Side-chain swaps in a nanobody against a VOC domain-containing protein

The target was a VOC domain-containing protein from Actinomycetes.

Target sequence: MSETTNTVNYFEIGTPDPEAARAFYGEVFGWEFGPAGPAGYGTVNQGAGGLWDTSGIGAGAWAVFYVEVTDIQASVDAALSHGAQTVLPLVDNGVILFTHLADPAGNRFGIWQRKSAD

Starting nanobody, numbered sequentially along the chain: QVQLVESGGALVQPGGSLRLSCAASGFTSSYSIMRWYRQAPGKEREWVAGILLGEGGTKYEDSVKGRFTISRDDARNTVYLQMNSLKPEDTAVYYCAKVEIYFRDGSYEYWGQGTQVTVSS

Predicted complex (target, then binder):
């Protein structure tokens, strides 16, 4: 079966208080959380999303969805031509490519692309 | 291969200033956290300051707020720690660390070798 494209398949919660966030989502929805790594970034619900401790970097709180695409630069170009703005320029972290955009109303979201397996 | 190299450590008198540098090479990501840690003799390593590359957020440990400033030079892949109003208790080996975030695959923290700062009369 072909892989899904242009669909939401990840989310990320950033928070300066990850213990409070885990308690809230765990108590209200029964969400499960993996251990945070050195970045303070852990999985939510076995990789459906991520929870990021932003307290050590002076960042605030957010909740963003990610759209998986097959050609991230083409998707970025198309989004910009339709009134999006870049929030986080394209990142190649060695495993995936990703970026954050704002839609024309200013809502921040992510897009990402798998890199070929070695 | 990835590498972090600290420099700028020295012997200074109380009240003096020092600028530490952390040059990064071999990394592929422009979105990461850079941190400074320090370790005094007989003590555990402690976090001092952090900066989120790509978005610019900064944060400081309470005892250094107002005295230390973390900054960056993206063109040189270098992060700095400006240390002012130095006190004897700031004496430590200062380590630079870079934290890479790999989405679902977690994160890794890479370390430099450290640079010695000594504050004494």
């Amino acid at each position: 079966m072909s892989e899904t494209t242009n669909t939401v398949n990840y989310f990320e919660i950033g928070t300066p208080d990850p213990e409070a966030a885990r308690a809230f989502y765990g108590e209200v929805f029964g969400w499960e959380f993996g251990p945070a790594g050195p970045a303070g970034y852990g999985t939510v619900n076995q990789g459906a999303g991520g929870l990021w401790d932003t307290s050590g970097i002076g960042a605030g709180a957010w909740a963003v969805f990610y759209v998986e695409v097959t050609d991230i630069q083409a998707s970025v170009d198309a989004a910009l031509s339709h009134g999006a703005q870049t929030v986080l320029p394209l990142v190649d972290n060695g495993v995936i490519l990703f970026t954050h955009l704002a839609d024309p109303a200013g809502n921040r979201f992510g897009i990402w692309q798998r890199k070929s397996a070695d | 291969q990835v590498q972090l190299v600290e420099s700028g450590g020295a012997l200074v008198q109380p009240g003096g200033s020092l600028r530490l540098s952390c040059a990064a090479s071999g990394f592929t990501s422009s979105y990461s956290i850079m941190r400074w840690y320090r370790q005094a003799p007989g003590k555990e390593r402690e976090w001092v300051a952090g900066i989120l590359l790509g978005e610019g957020g900064t944060k400081y440990e309470d005892s250094v707020k107002g005295r230390f400033t973390i900054s960056r030079d993206d063109a040189r892949n270098t992060v700095y720690l400006q240390m002012n109003s130095l006190k004897p208790e700031d004496t430590a080996v200062y380590y630079c660390a870079k934290v890479e975030i790999y989405f679902r695959d977690g994160s890794y923290e890479y370390w430099g070798q450290g640079t010695q700062v000594t504050v004494s009369s």

All structures and binding outcomes described here were computed, not measured.

The first candidate was G57M/Y102S. Binder G57 in CDR2 only grazed target I57, while Y102 in CDR3 lay against target N93 and V95. Judged against the starting design, which served as the baseline, the predicted effect was a reduction in binding. No reliable pose emerged, and the two swaps could not be told apart in this result.

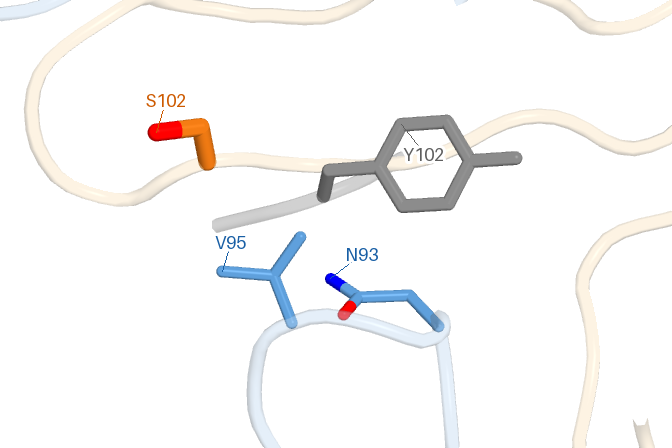
Y102S beside target N93 and V95, with the old side chain gray, the new one orange and the target's residues blue. The close-ups each come from a single predicted structure, whose polar contacts are dashed; the text follows the consensus of the predictions, so the two can differ.

Next came I101S in CDR3, where the isoleucine touched target A39 and W52 and its backbone hydrogen-bonded to target N93. Following the swap, the modelled complex showed impaired binding and no settled geometry. Serine keeps the same backbone groups, so the likelier cost was the loss of nonpolar packing.

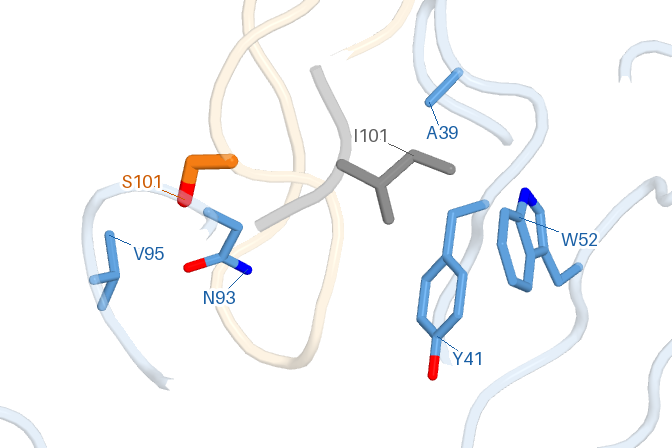
I101S among target A39, Y41, W52, N93 and V95.

K59L/S107L replaced two polar residues. K59 in CDR2 ran along target G56 and I57, and S107 in CDR3 rested on target A39 and hydrogen-bonded to its backbone. The prediction was that this variant might well bind less tightly than the baseline. It could not be placed with confidence. Leucine lacks serine's hydroxyl, but either swap could have been responsible.

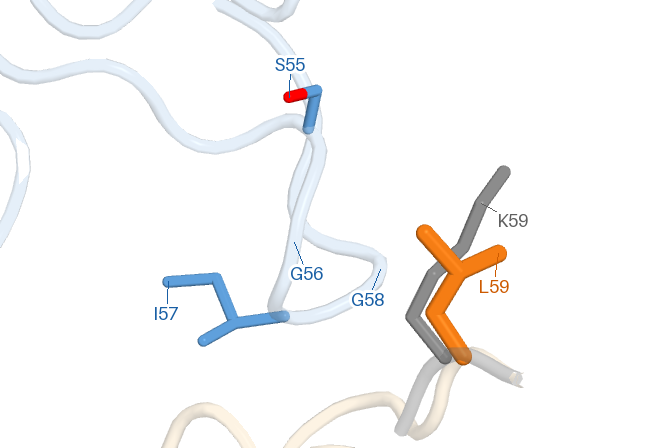
K59L near target S55 to G58, with the variant laid onto the baseline pose.

Y102S was then tried alone, removing the ring that met target N93 and V95. Its computed effect was a reduction in binding. The pose was again uncertain, but serine here was evidently unfavorable without any change at binder position 57, perhaps because it covered too little of that target loop.

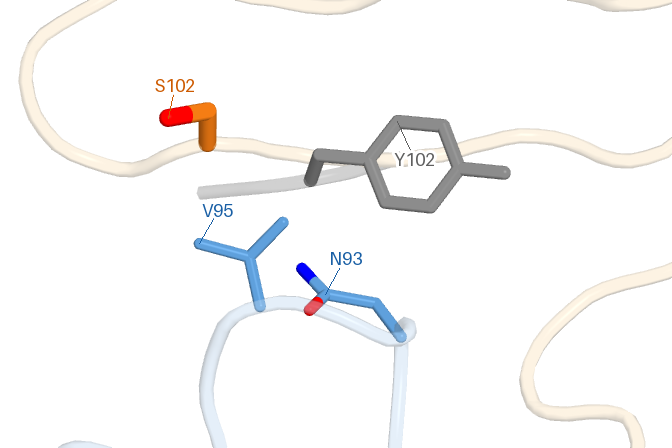
The single swap Y102S beside target N93 and V95.

I33V shortened a CDR1 side chain that contacted target A39 and I57. After this swap, predicted binding was impaired, with no dependable pose. Valine is only one carbon smaller, which suggested that the full reach of isoleucine mattered between those two target loops.

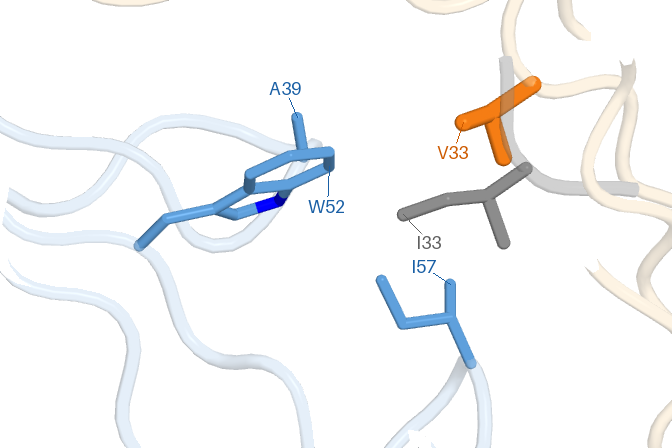
I33V with target A39, W52 and I57.

I101T changed the isoleucine on target A39 and W52 to another beta-branched residue. Taken alone, this variant was expected to bind less tightly than the baseline. Its contacts could not be assigned. With both serine and threonine falling short, the site seemed to need hydrophobic bulk more than branching.

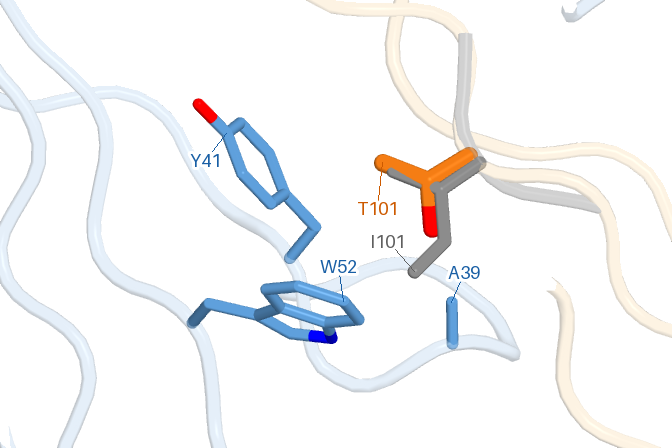
I101T with target A39, Y41 and W52.

R35G/Y102L removed the CDR1 arginine that hydrogen-bonded to the backbone of target P38, along with the tyrosine on target N93 and V95. The modelled effect was weaker binding than the baseline's. No clear pose resulted, and the lost hydrogen bond and the lost ring were both plausible causes.

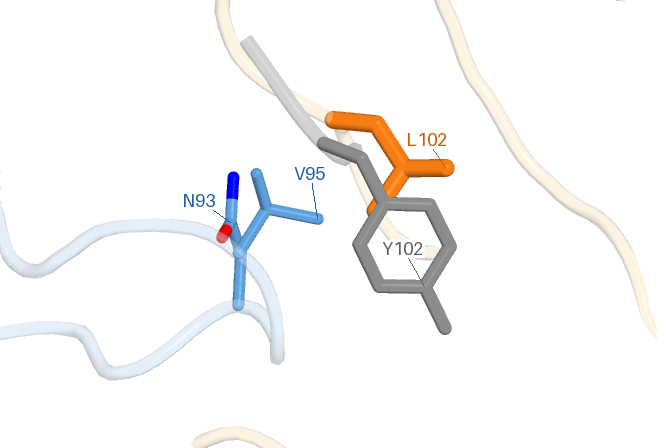
Y102L next to target N93 and V95.

G50R put a long, charged side chain on a CDR2 position that had only brushed target G56. Following the swap, the complex showed impaired binding in the prediction. There may have been too little room for arginine, though there was no trustworthy pose to show it.

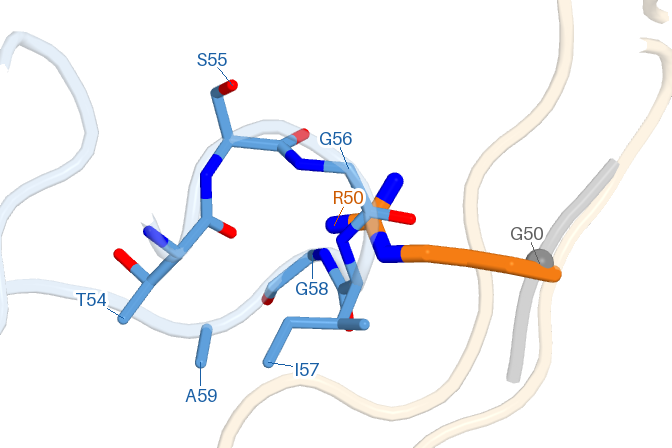
G50R near target T54 to A59, with the variant superposed on the baseline pose.

F103Y/E109L altered two CDR3 residues. F103 sat among target Y10, Y66, I96 and W112, and E109 leaned on target P38. By the calculation, this variant might well bind more weakly than the baseline. Its placement was unresolved, so the contacts offered no explanation.

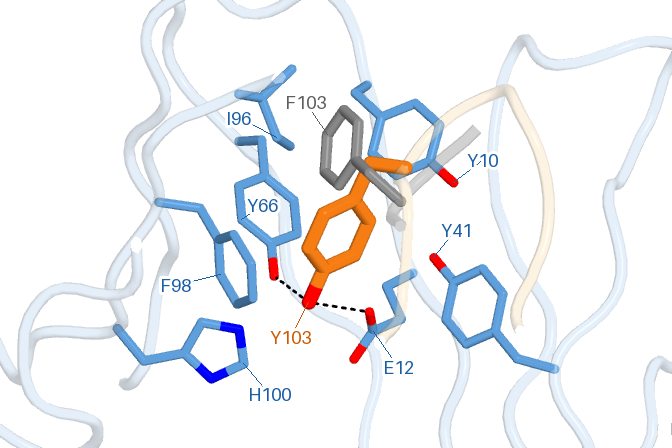
F103Y among target residues including Y10, E12, Y66 and I96.

F103R exchanged the same phenylalanine, in its largely aromatic surroundings, for a cation. The predicted effect on binding was an improvement, and this candidate became the baseline. R103 hydrogen-bonded to the backbone of target N93 and lay against target V95, while binder Y102 now hydrogen-bonded to target E12. Binder F27 gained contact with target N93 and G94, and binder R104 was no longer near the like charge of target R114. The benefit probably came from this wider rearrangement as well as from the arginine's own contacts.

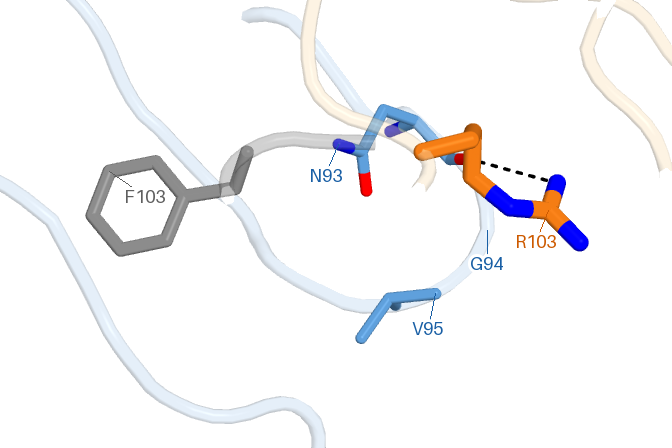
F103R by target N93, G94 and V95, with the previous binder laid onto the new pose.

On that background, R35K/Y102F made two conservative changes. Binder R35 still bonded to the backbone of target P38, and binder Y102 touched target Y41 and F98 besides bonding to E12. Following these swaps, computed binding was severely impaired and no convincing pose remained. Lysine is shorter than arginine and phenylalanine lacks the hydroxyl, so either hydrogen bond, or both, may have been lost.

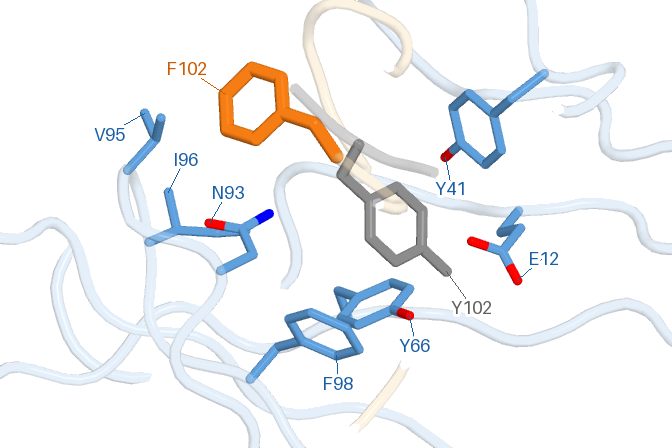
Y102F among target residues including E12, Y41 and F98.

S29V changed a small CDR1 residue resting against target N93. Taken alone, it was predicted to leave the nanobody binding far less tightly than the baseline. No pose was well defined. A branched, nonpolar group may have fitted poorly so near the asparagine.

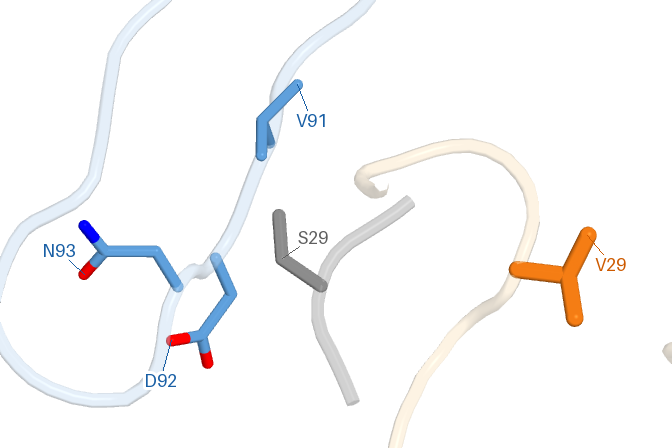
S29V near target V91, D92 and N93, with the variant laid onto the baseline pose.

E109R reversed the charge of the CDR3 residue on target P38. The modelled effect was a large reduction in binding, without a reliable pose. A proline contact hardly explained so much, although extra positive charge might have unsettled a loop already carrying binder R103 and R104.

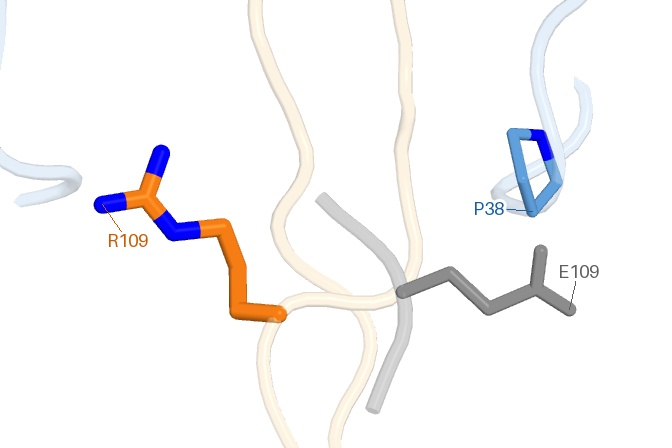
E109R beside target P38.

G57F/S107D changed two lightly engaged positions: binder G57 grazed target I57, and binder S107 had no persistent target contact in this baseline. Following the swaps, the complex showed greatly improved predicted binding, and both were carried forward with F103R. Binder F57 packed against target A59 and W62, while D107 lay along target G37, P38 and A39 and hydrogen-bonded to the A39 backbone. Binder K59 gained a hydrogen bond to the backbone of target S55 and binder R103 reached target Y10, although the backbone bond between binder T58 and target I57 was lost. Both the added aromatic surface and the carboxylate, a good partner for a backbone amide, plausibly helped.

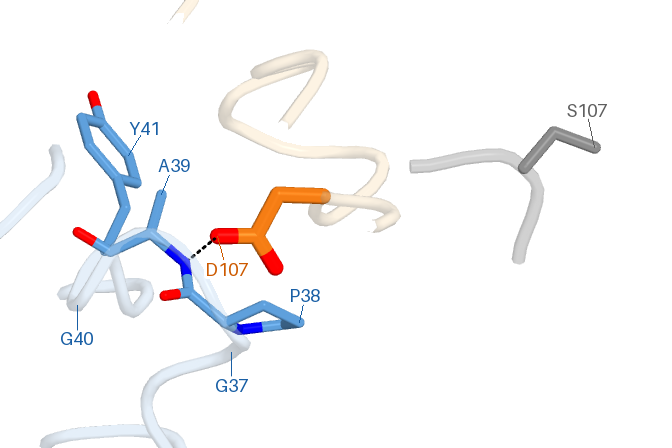
S107D along target G37 to Y41, with the previous binder superposed on the new pose.

I101E/D107L came next. Binder I101 now touched target Y41 as well as A39 and W52, and D107 held the target loop around P38. In the prediction, this variant might well bind far less tightly than the new baseline. It had no credible pose. Burying a charge among nonpolar groups and removing a hydrogen-bond acceptor could each have contributed.

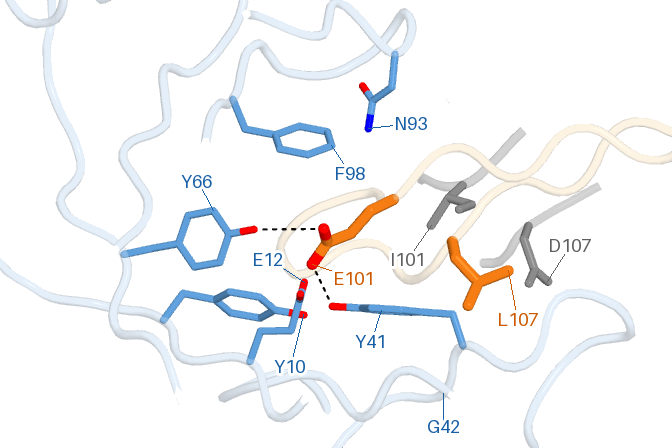
I101E/D107L with target residues including Y10, E12, Y41 and N93.

D107I changed only the aspartate bonded to the backbone of target A39. Its computed effect was a reduction in binding. I107 made no lasting contact, binder I101 lost its backbone bond to target N93, and binder R103 lost both its contact with target Y10 and its salt bridge to target E12. The aspartate therefore seemed to help hold much of CDR3 in place.

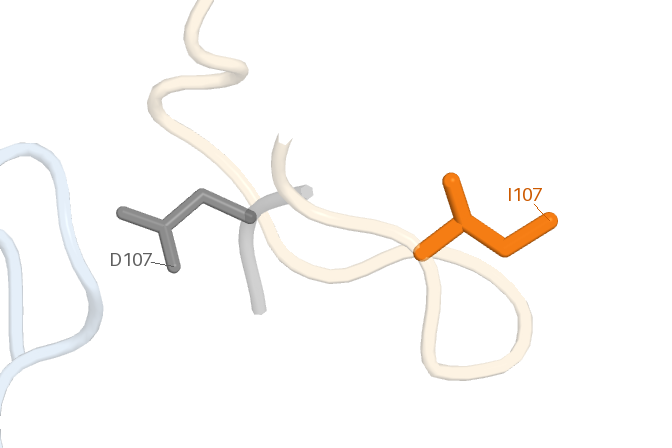
D107I with the previous binder laid onto the new pose and no target residue near enough to draw.

S30I/E55F made two positions hydrophobic. S30 in CDR1 skimmed target L90 and V91, and E55 in CDR2 formed a salt bridge with target R108. After these swaps, modelled binding was much impaired and the pose was indeterminate. Loss of the salt bridge was a likely factor, though S30I could have shared the blame.

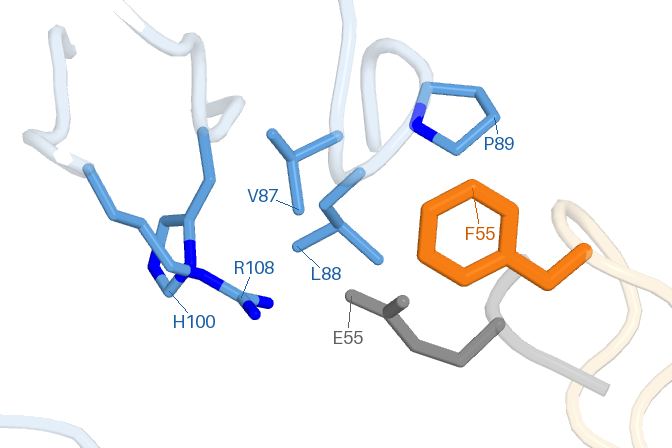
E55F near target V87, L88, P89, H100 and R108.

F57N/R104G removed two large side chains. Binder F57 lay on target A59 and W62, while R104 in CDR3 touched target Y10 and hydrogen-bonded to the backbones of target N9 and G47. This variant was expected to bind far less tightly than the baseline. Binder N57 only brushed target I57, G58 and A59, and G104 scarcely reached target Y41 and T43. Binder F27 also left target D92, and binder I101 left target Y41. Two anchors appeared to have gone at once, and their shares could not be separated.

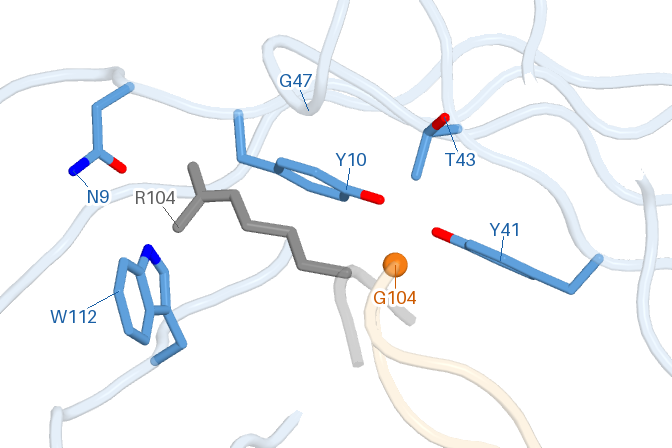
R104G with target N9, Y10, Y41, T43, G47 and W112.

E55D shortened the CDR2 acid paired with target R108. Against the baseline, the predicted effect was a reduction in binding. D55 kept the salt bridge, so the contacts did not explain the drop. The shorter side chain may have made the pair with poorer geometry.

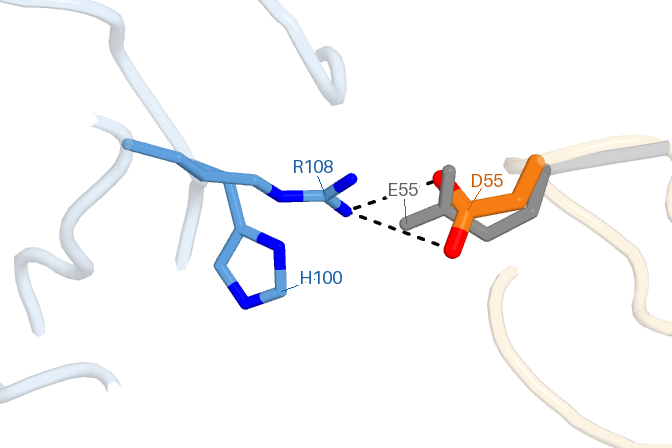
E55D beside target H100 and R108.

The best design overall was G57F/F103R/S107D, which was predicted to bind far better than the start and had a confidently modelled interface.

Final sequence: QVQLVESGGALVQPGGSLRLSCAASGFTSSYSIMRWYRQAPGKEREWVAGILLGEGFTKYEDSVKGRFTISRDDARNTVYLQMNSLKPEDTAVYYCAKVEIYRRDGDYEYWGQGTQVTVSS

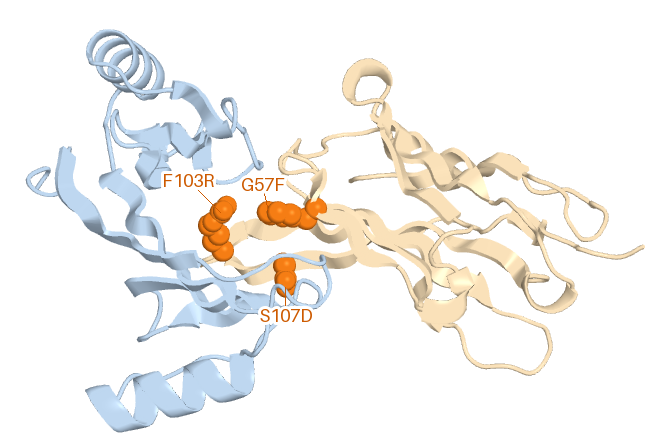
The whole final complex, with the target pale blue, the binder pale orange and the side chains changed by G57F/F103R/S107D as orange spheres.

The predictions favored a CDR3 that combined hydrophobic packing with well-placed charges. Binder position 101 did best as isoleucine against target A39, Y41 and W52, and 102 as tyrosine, which in the final model again lay on target N93 and V95. Arginine was favored at 103, where it ended among target Y10, Y41 and F98, paired with target E12 and hydrogen-bonded to target Y66. Aspartate was favored at 107 for the backbone of target A39. In CDR1 and CDR2, the preferred residues were a small serine at 29, isoleucine at 33 and the longer acid, glutamate, at 55 facing target R108. An aromatic ring at 57 for target W62, and arginines at 35 and 104 for the target backbone, were supported only by paired swaps.

The predictions disfavored polar side chains at binder position 101, serine at 102, aliphatic ones at 107, valine at 29, and arginine at 50 or 109. Even trimming one carbon at 33 or 55 weakened predicted binding, so this target appeared to select for side-chain length as well as chemistry.